# Side-chain swaps in a minibinder for a Butyrivibrio DUF5082 protein

Our target is a DUF5082 domain-containing protein from unclassified Butyrivibrio.

Target sequence: MSRRSDIEHEIHSYERKIDNCERRMSRLEDIYDSMSTKRMYVESDVYEPERTYDMTFSEEFLGKLEQNSEEYQLEINNRTDTFLCNVTQFMNSIKRAIERLCEMIEEYRDRIGDLEAELDSLDDNDEY

Starting minibinder: MRRDDDDDDDDDDDDDDDDDDDILLMDLAKMLKNLVKVLRAIPAAEKPGEDDGDGPPPKYYRRRREFFRETAKGIKKAPKKIEEDFDDD

Every structure and binding effect here is computed, and none has been tested by experiment.

## Design 1

We begin in the binder's first helix with p.Met31Tyr. The methionine lies against the target's Gln89, Phe90 and Ser93.

The swap appears, in the prediction, to impair binding severely. The complex has no reliable arrangement, so we have no new contacts to read. Perhaps a rigid ring cannot fit where a flexible chain does. We keep the starting design.

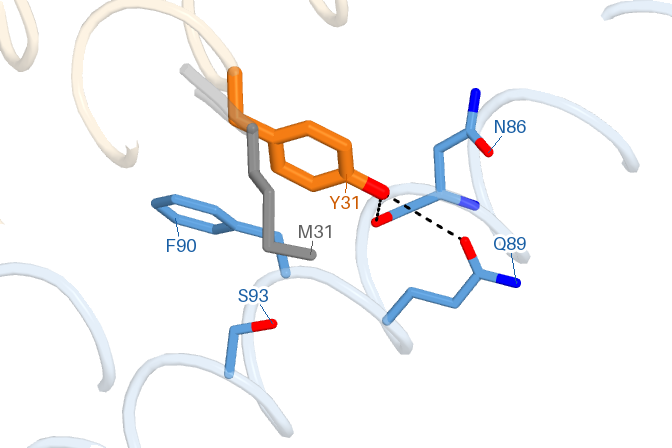
The p.Met31Tyr site near target Gln89, Phe90 and Ser93, with the old side chain gray, the new one orange and target residues blue. Each close-up shows one of several predicted models, with close polar atoms joined by dashes; the text goes by what most predictions agree on, which may be fewer bonds.

## Design 2

Earlier in that helix comes p.Asp21Met. The aspartate forms a salt bridge with target Arg24 and touches Met104.

The prediction places this swap far above the running best. Methionine gives up the salt bridge and settles against target Arg100, Leu101 and Met104. Elsewhere, binder Asp85 reaches target Arg24, while binder Asp17 comes near the like-charged Glu107. Covering that greasy patch is probably worth more than the lost charge pair. This becomes the running best.

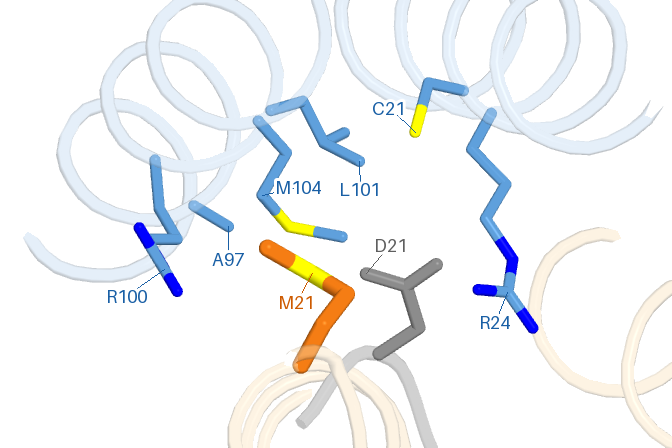
The p.Asp21Met site with target Arg24, Arg100, Leu101 and Met104.

## Design 3

Now take p.Leu35Trp, also in the first helix. The leucine nestles among target Phe83, Asn86, Val87 and Phe90.

With this swap, predicted binding weakens sharply. No trustworthy complex emerges, and the likely reason is that tryptophan is too large for such an enclosed spot. We keep leucine.

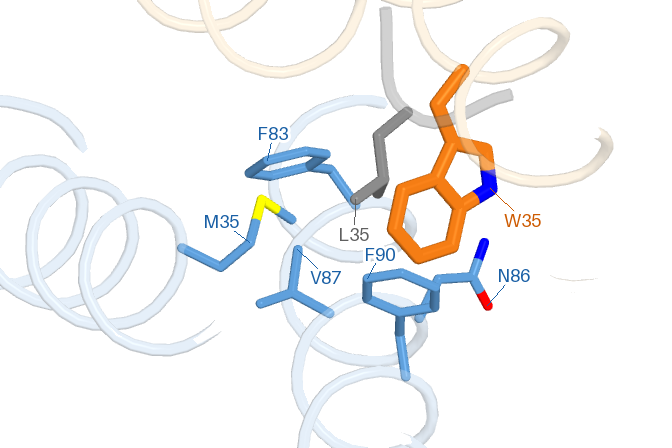
The p.Leu35Trp site among target Phe83, Asn86, Val87 and Phe90.

## Design 4

Further along is p.Ile42Tyr, where the isoleucine rests on target Arg79 and Thr80.

The computed effect is strongly unfavorable for binding. The model cannot place the binder with confidence. Plausibly, the longer tyrosine crowds a spot where the helices run close together. Isoleucine stays.

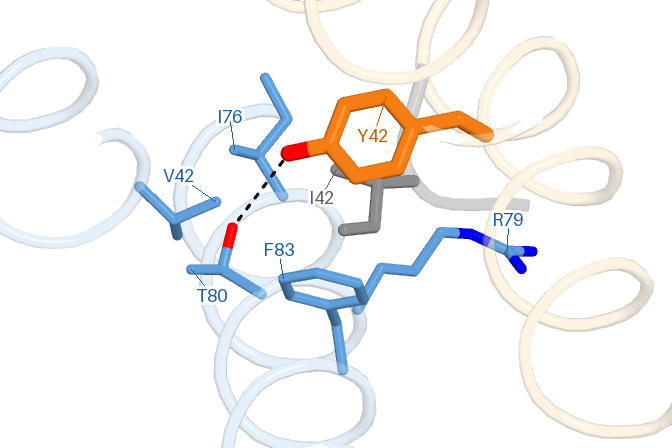
The p.Ile42Tyr site beside target Ile76, Arg79, Thr80 and Phe83.

## Design 5

In the loop between the binder's helices, we pair p.Lys47Ile with p.Asp54Asn. Lys47 only grazes target Tyr72, and Asp54 has no lasting partner.

The predicted call is essentially no change in binding. Ile47 now leans on Tyr72, as do binder Ala45 and Tyr61, while Asn54 remains unengaged. Binder Ile42 gains target Ile76, but binder Glu46 loses it, and Ala45 leaves target Arg79. The gains and losses may simply cancel. Neither swap is kept.

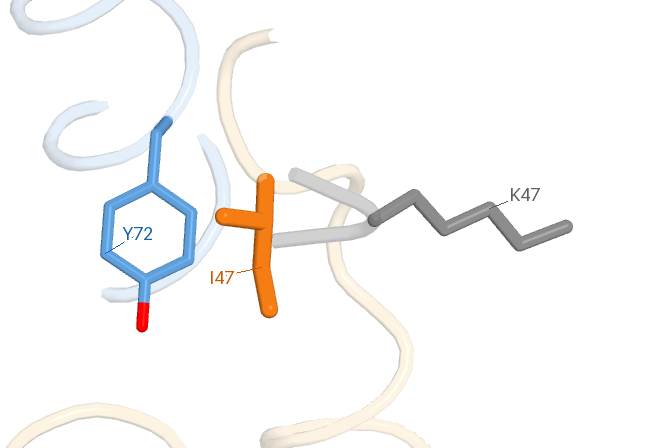
The p.Lys47Ile site next to target Tyr72.

## Design 6

Here we combine p.Leu32Lys and p.Lys59Asn. Leu32, in the first helix, touches target Met35 and Phe90. Lys59, in the second, has no consistent contact in the running best.

The pair greatly weakens predicted binding and leaves no dependable structure. Burying a charge between hydrophobic residues is the natural suspect, though we cannot separate the two swaps. We drop both.

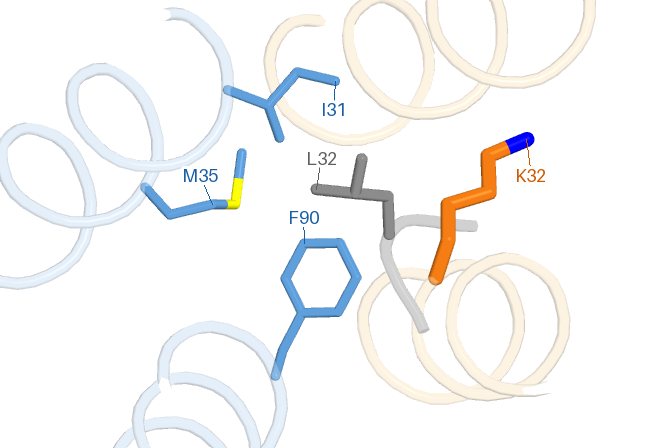
The p.Leu32Lys site with target Ile31, Met35 and Phe90.

## Design 7

Next come p.Leu39Gln and p.Phe67Tyr, one in each helix. Leu39 meets target Phe83, and Phe67 lies across target Tyr41, Val42 and Asp45.

Together they appear to impair modeled binding badly. The binder's placement becomes uncertain. Each swap adds a polar group to a packed surface, which may cost more in lost water contacts than it returns. Either could be responsible, and neither goes forward.

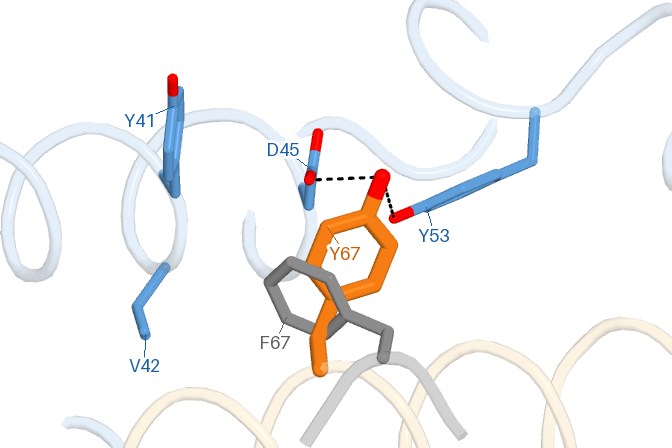
The p.Phe67Tyr site near target Tyr41, Val42, Asp45 and Tyr53.

## Design 8

Consider p.Ala41Gln with p.Pro56Gln. Ala41, late in the first helix, makes a backbone hydrogen bond to target Arg79. Pro56, in the loop, has no stable contact.

The prediction puts this pair below the running best. Gln41 keeps the hydrogen bond, and Gln56 finds no partner. Binder Tyr61 gains target Phe61, but binder Arg64 loses its salt bridge to target Asp45. That loss might matter, as might a looser loop without proline. We discard the pair.

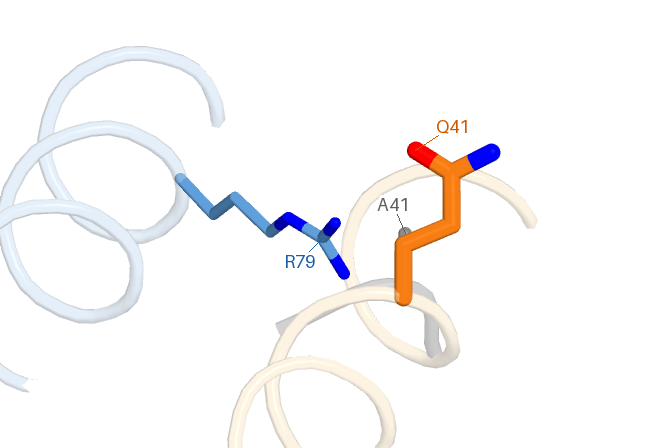
The p.Ala41Gln site beside target Arg79.

## Design 9

We return to the loop with p.Lys47Asp, adding p.Lys81Ile in the second helix. Lys47 brushes target Tyr72, and Lys81 has a backbone hydrogen bond with target Arg27.

With both applied, predicted binding should persist about unchanged. Asp47 makes no regular contact, and Ile81 rests against Arg27 in place of the hydrogen bond. Since lysine, isoleucine and aspartate all fare similarly at binder position 47, it probably contributes little. The running best stands.

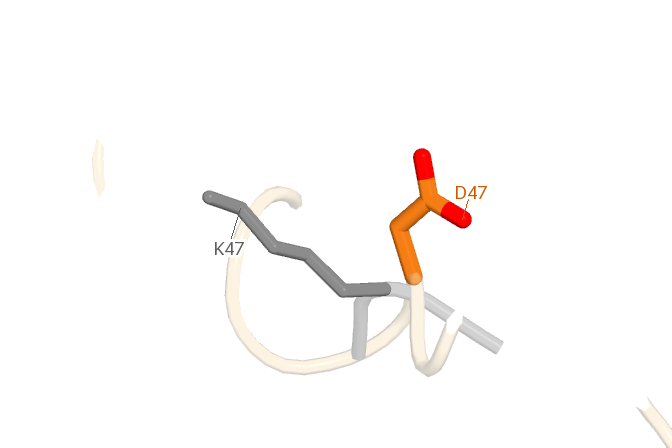
The p.Lys47Asp site, with no target residue close enough to draw.

## Design 10

Both p.Leu39Phe and p.Ala45Val enlarge side chains in the first helix. Leu39 touches target Phe83, while Ala45 sits against target Glu75, Ile76 and Arg79.

The computed effect is unfavorable for binding. Phe39 adds target Val42, and Val45 adds target Tyr72. But look at the rest of the binder: Leu32 loses target Met35, Glu46 loses Ile76, and Phe68 loses Val42. Extra bulk may win local contacts by pushing neighbors away. We keep neither swap.

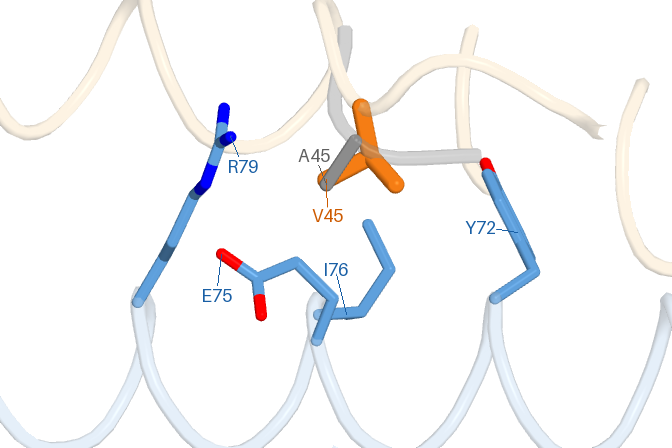
The p.Ala45Val site with target Tyr72, Glu75, Ile76 and Arg79.

## Design 11

Now we turn to p.Arg64Asn and p.Asp85Glu. Arg64, in the second helix, forms a salt bridge with target Asp45 and hydrogen-bonds to its backbone. Asp85, in the binder's tail, pairs with target Arg24 and Arg27.

The predicted call is a large reduction in binding. There is no credible complex to inspect. Glutamate preserves its position's charge, whereas asparagine sacrifices both charge and reach, so I suspect position 64, though nothing isolates it. Both are set aside.

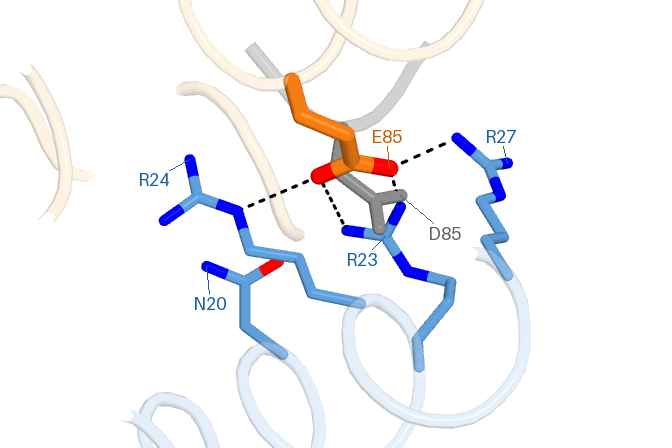
The p.Asp85Glu site near target Asn20, Arg23, Arg24 and Arg27.

## Design 12

This design carries p.Leu35Ile and p.Tyr60Phe. Leu35 sits among target Phe83, Asn86, Val87 and Phe90. Tyr60, in the second helix, touches target Tyr53 and Leu65.

The pair improves predicted binding. Both positions retain their partners, with Ile35 adding target Met35 and Phe60 adding target Pro49 and Phe57. Binder Asp85, meanwhile, lets go of target Arg24. Unlike tryptophan, isoleucine changes shape without adding volume, and losing the tyrosine hydroxyl may suit a nonpolar patch. We cannot divide the credit, and both enter the running best.

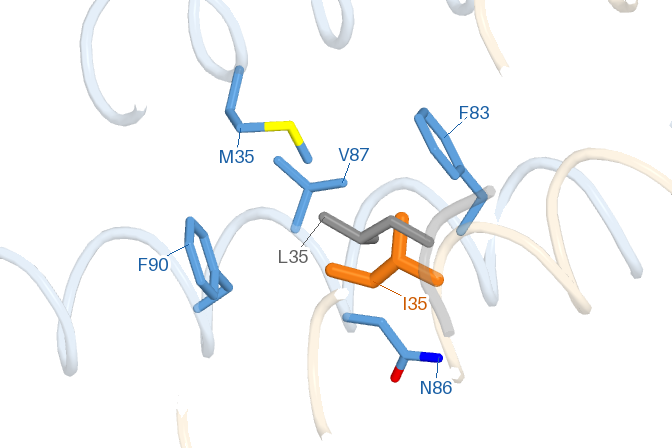
The p.Leu35Ile site among target Met35, Phe83, Asn86, Val87 and Phe90.

## Design 13

Back in the first helix, we have p.Asp14Glu and p.Leu25Gln. Asp14 forms salt bridges with target Lys17 and Arg111, and Leu25 lies against target Arg24 and Leu28.

These swaps appear to impair binding in the model. Neither new side chain holds a steady contact, although binder Asp85 gains contact with target Arg27. Glutamate keeps the charge but perhaps misplaces it, and glutamine is probably a poor partner for leucine. We retain the originals.

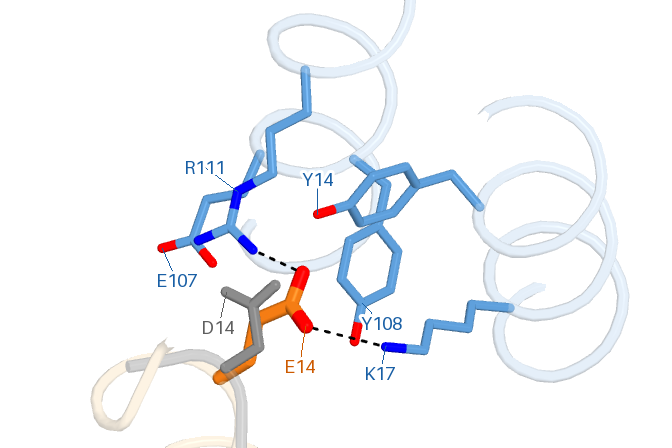
The p.Asp14Glu site near target Lys17, Glu107 and Arg111.

## Design 14

Next, p.Asp17Trp in the first helix joins p.Ala78Tyr in the second. Asp17 has a salt bridge to target Arg100 but also sits near the negative Glu107. Ala78 touches target Ile31.

The prediction places the pair above the running best. Trp17 spreads over target Glu103 and Met104, trading away both the salt bridge and the repulsion. Tyr78 covers target Ile31, Ser34 and Met35 and hydrogen-bonds to Ser34. Binder Arg64 loses its hydrogen bond to the target Asp45 backbone. Both sites seem to have room for a ring, though either might supply the gain. We carry both forward.

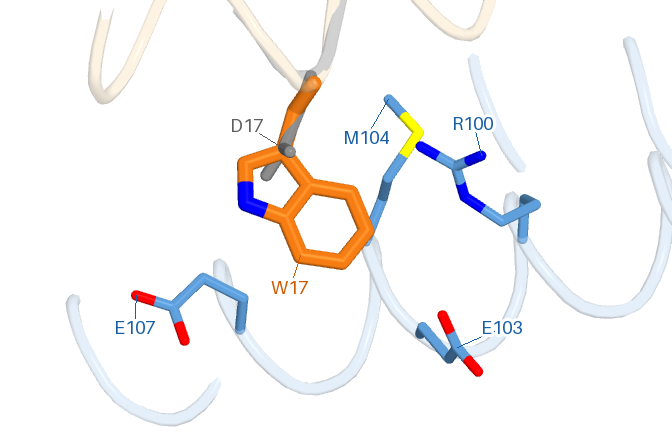
The p.Asp17Trp site with target Arg100, Glu103, Met104 and Glu107.

## Design 15

Now p.Ala41Lys revisits the binder alanine whose backbone bonds to target Arg79.

With this swap, computed binding weakens drastically. The binder adopts a different pose, with Lys41 against target Tyr72. A positive charge near Arg79 may be unwelcome. Since the design with neutral glutamine also lost ground, length could matter too. Alanine stays.

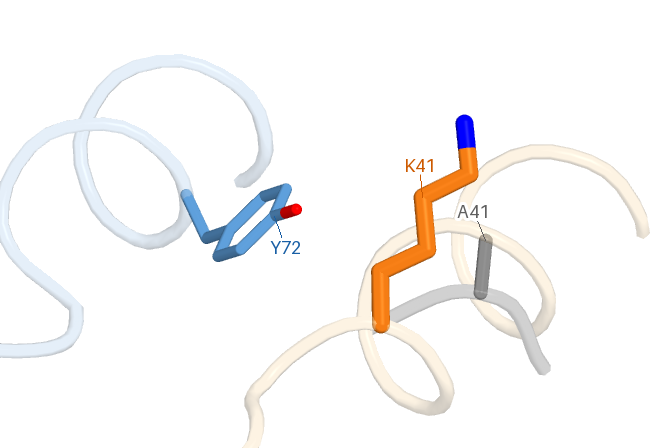
The p.Ala41Lys site with target Tyr72, showing the old binder laid onto the new pose.

## Design 16

Here p.Pro57His in the loop accompanies p.Phe68Tyr in the second helix. Pro57 has no persistent partner, and Phe68 touches target Val42.

The predicted effect is roughly neutral for binding. His57 reaches target Phe61. Tyr68 keeps Val42 and hydrogen-bonds to target Asp45, and binder Arg64 regains its bond to that residue's backbone. The contacts do not explain why these additions bring no benefit. Neither swap is adopted.

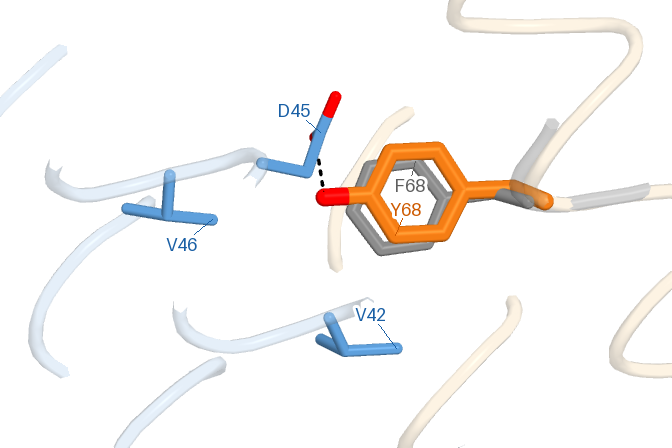
The p.Phe68Tyr site with target Val42, Asp45 and Val46.

## What this target wants from a binder

Our overall best is design 14, carrying p.Asp17Trp, p.Asp21Met, p.Leu35Ile, p.Tyr60Phe and p.Ala78Tyr. It is predicted to bind far better than the start, with a confidently modeled interface.

Final sequence: MRRDDDDDDDDDDDDDWDDDMDILLMDLAKMLKNIVKVLRAIPAAEKPGEDDGDGPPPKFYRRRREFFRETAKGIKKYPKKIEEDFDDD

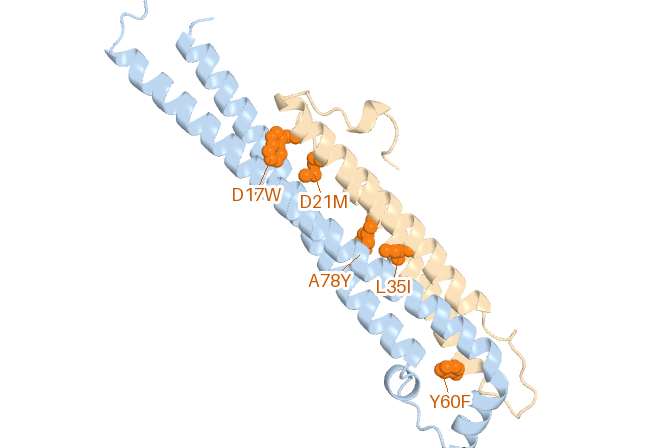
The final complex, with the target pale blue, the binder pale orange and side chains that differ from the start as orange spheres.

The predictions favor a closely fitted, nonaromatic hydrophobic stripe along the binder's first helix. Met31, Leu32, Ile35, Leu39 and Ile42 cover the target surface around Phe83 and Phe90, with small alanines at binder positions 41 and 45. Along the second helix, they favor phenylalanines at 60 and 67, facing the target around Tyr53 and Val42.

Added bulk seems welcome toward the ends of that interface. The clearest single gain is binder Met21, against target Leu101 and Met104. Binder Trp17 and Tyr78 are favored as a pair, near target Met104 and Ser34 respectively.

The models also favor retaining binder Asp14 opposite target Arg111, Leu25 against target Arg24, and Arg64 opposite target Asp45, although this evidence comes from paired swaps. Binder position 47 seems tolerant.

Above all, the predictions argue against large rings at binder positions 31, 35 and 42, lysine at 41, and, less certainly, polar side chains within the hydrophobic stripe.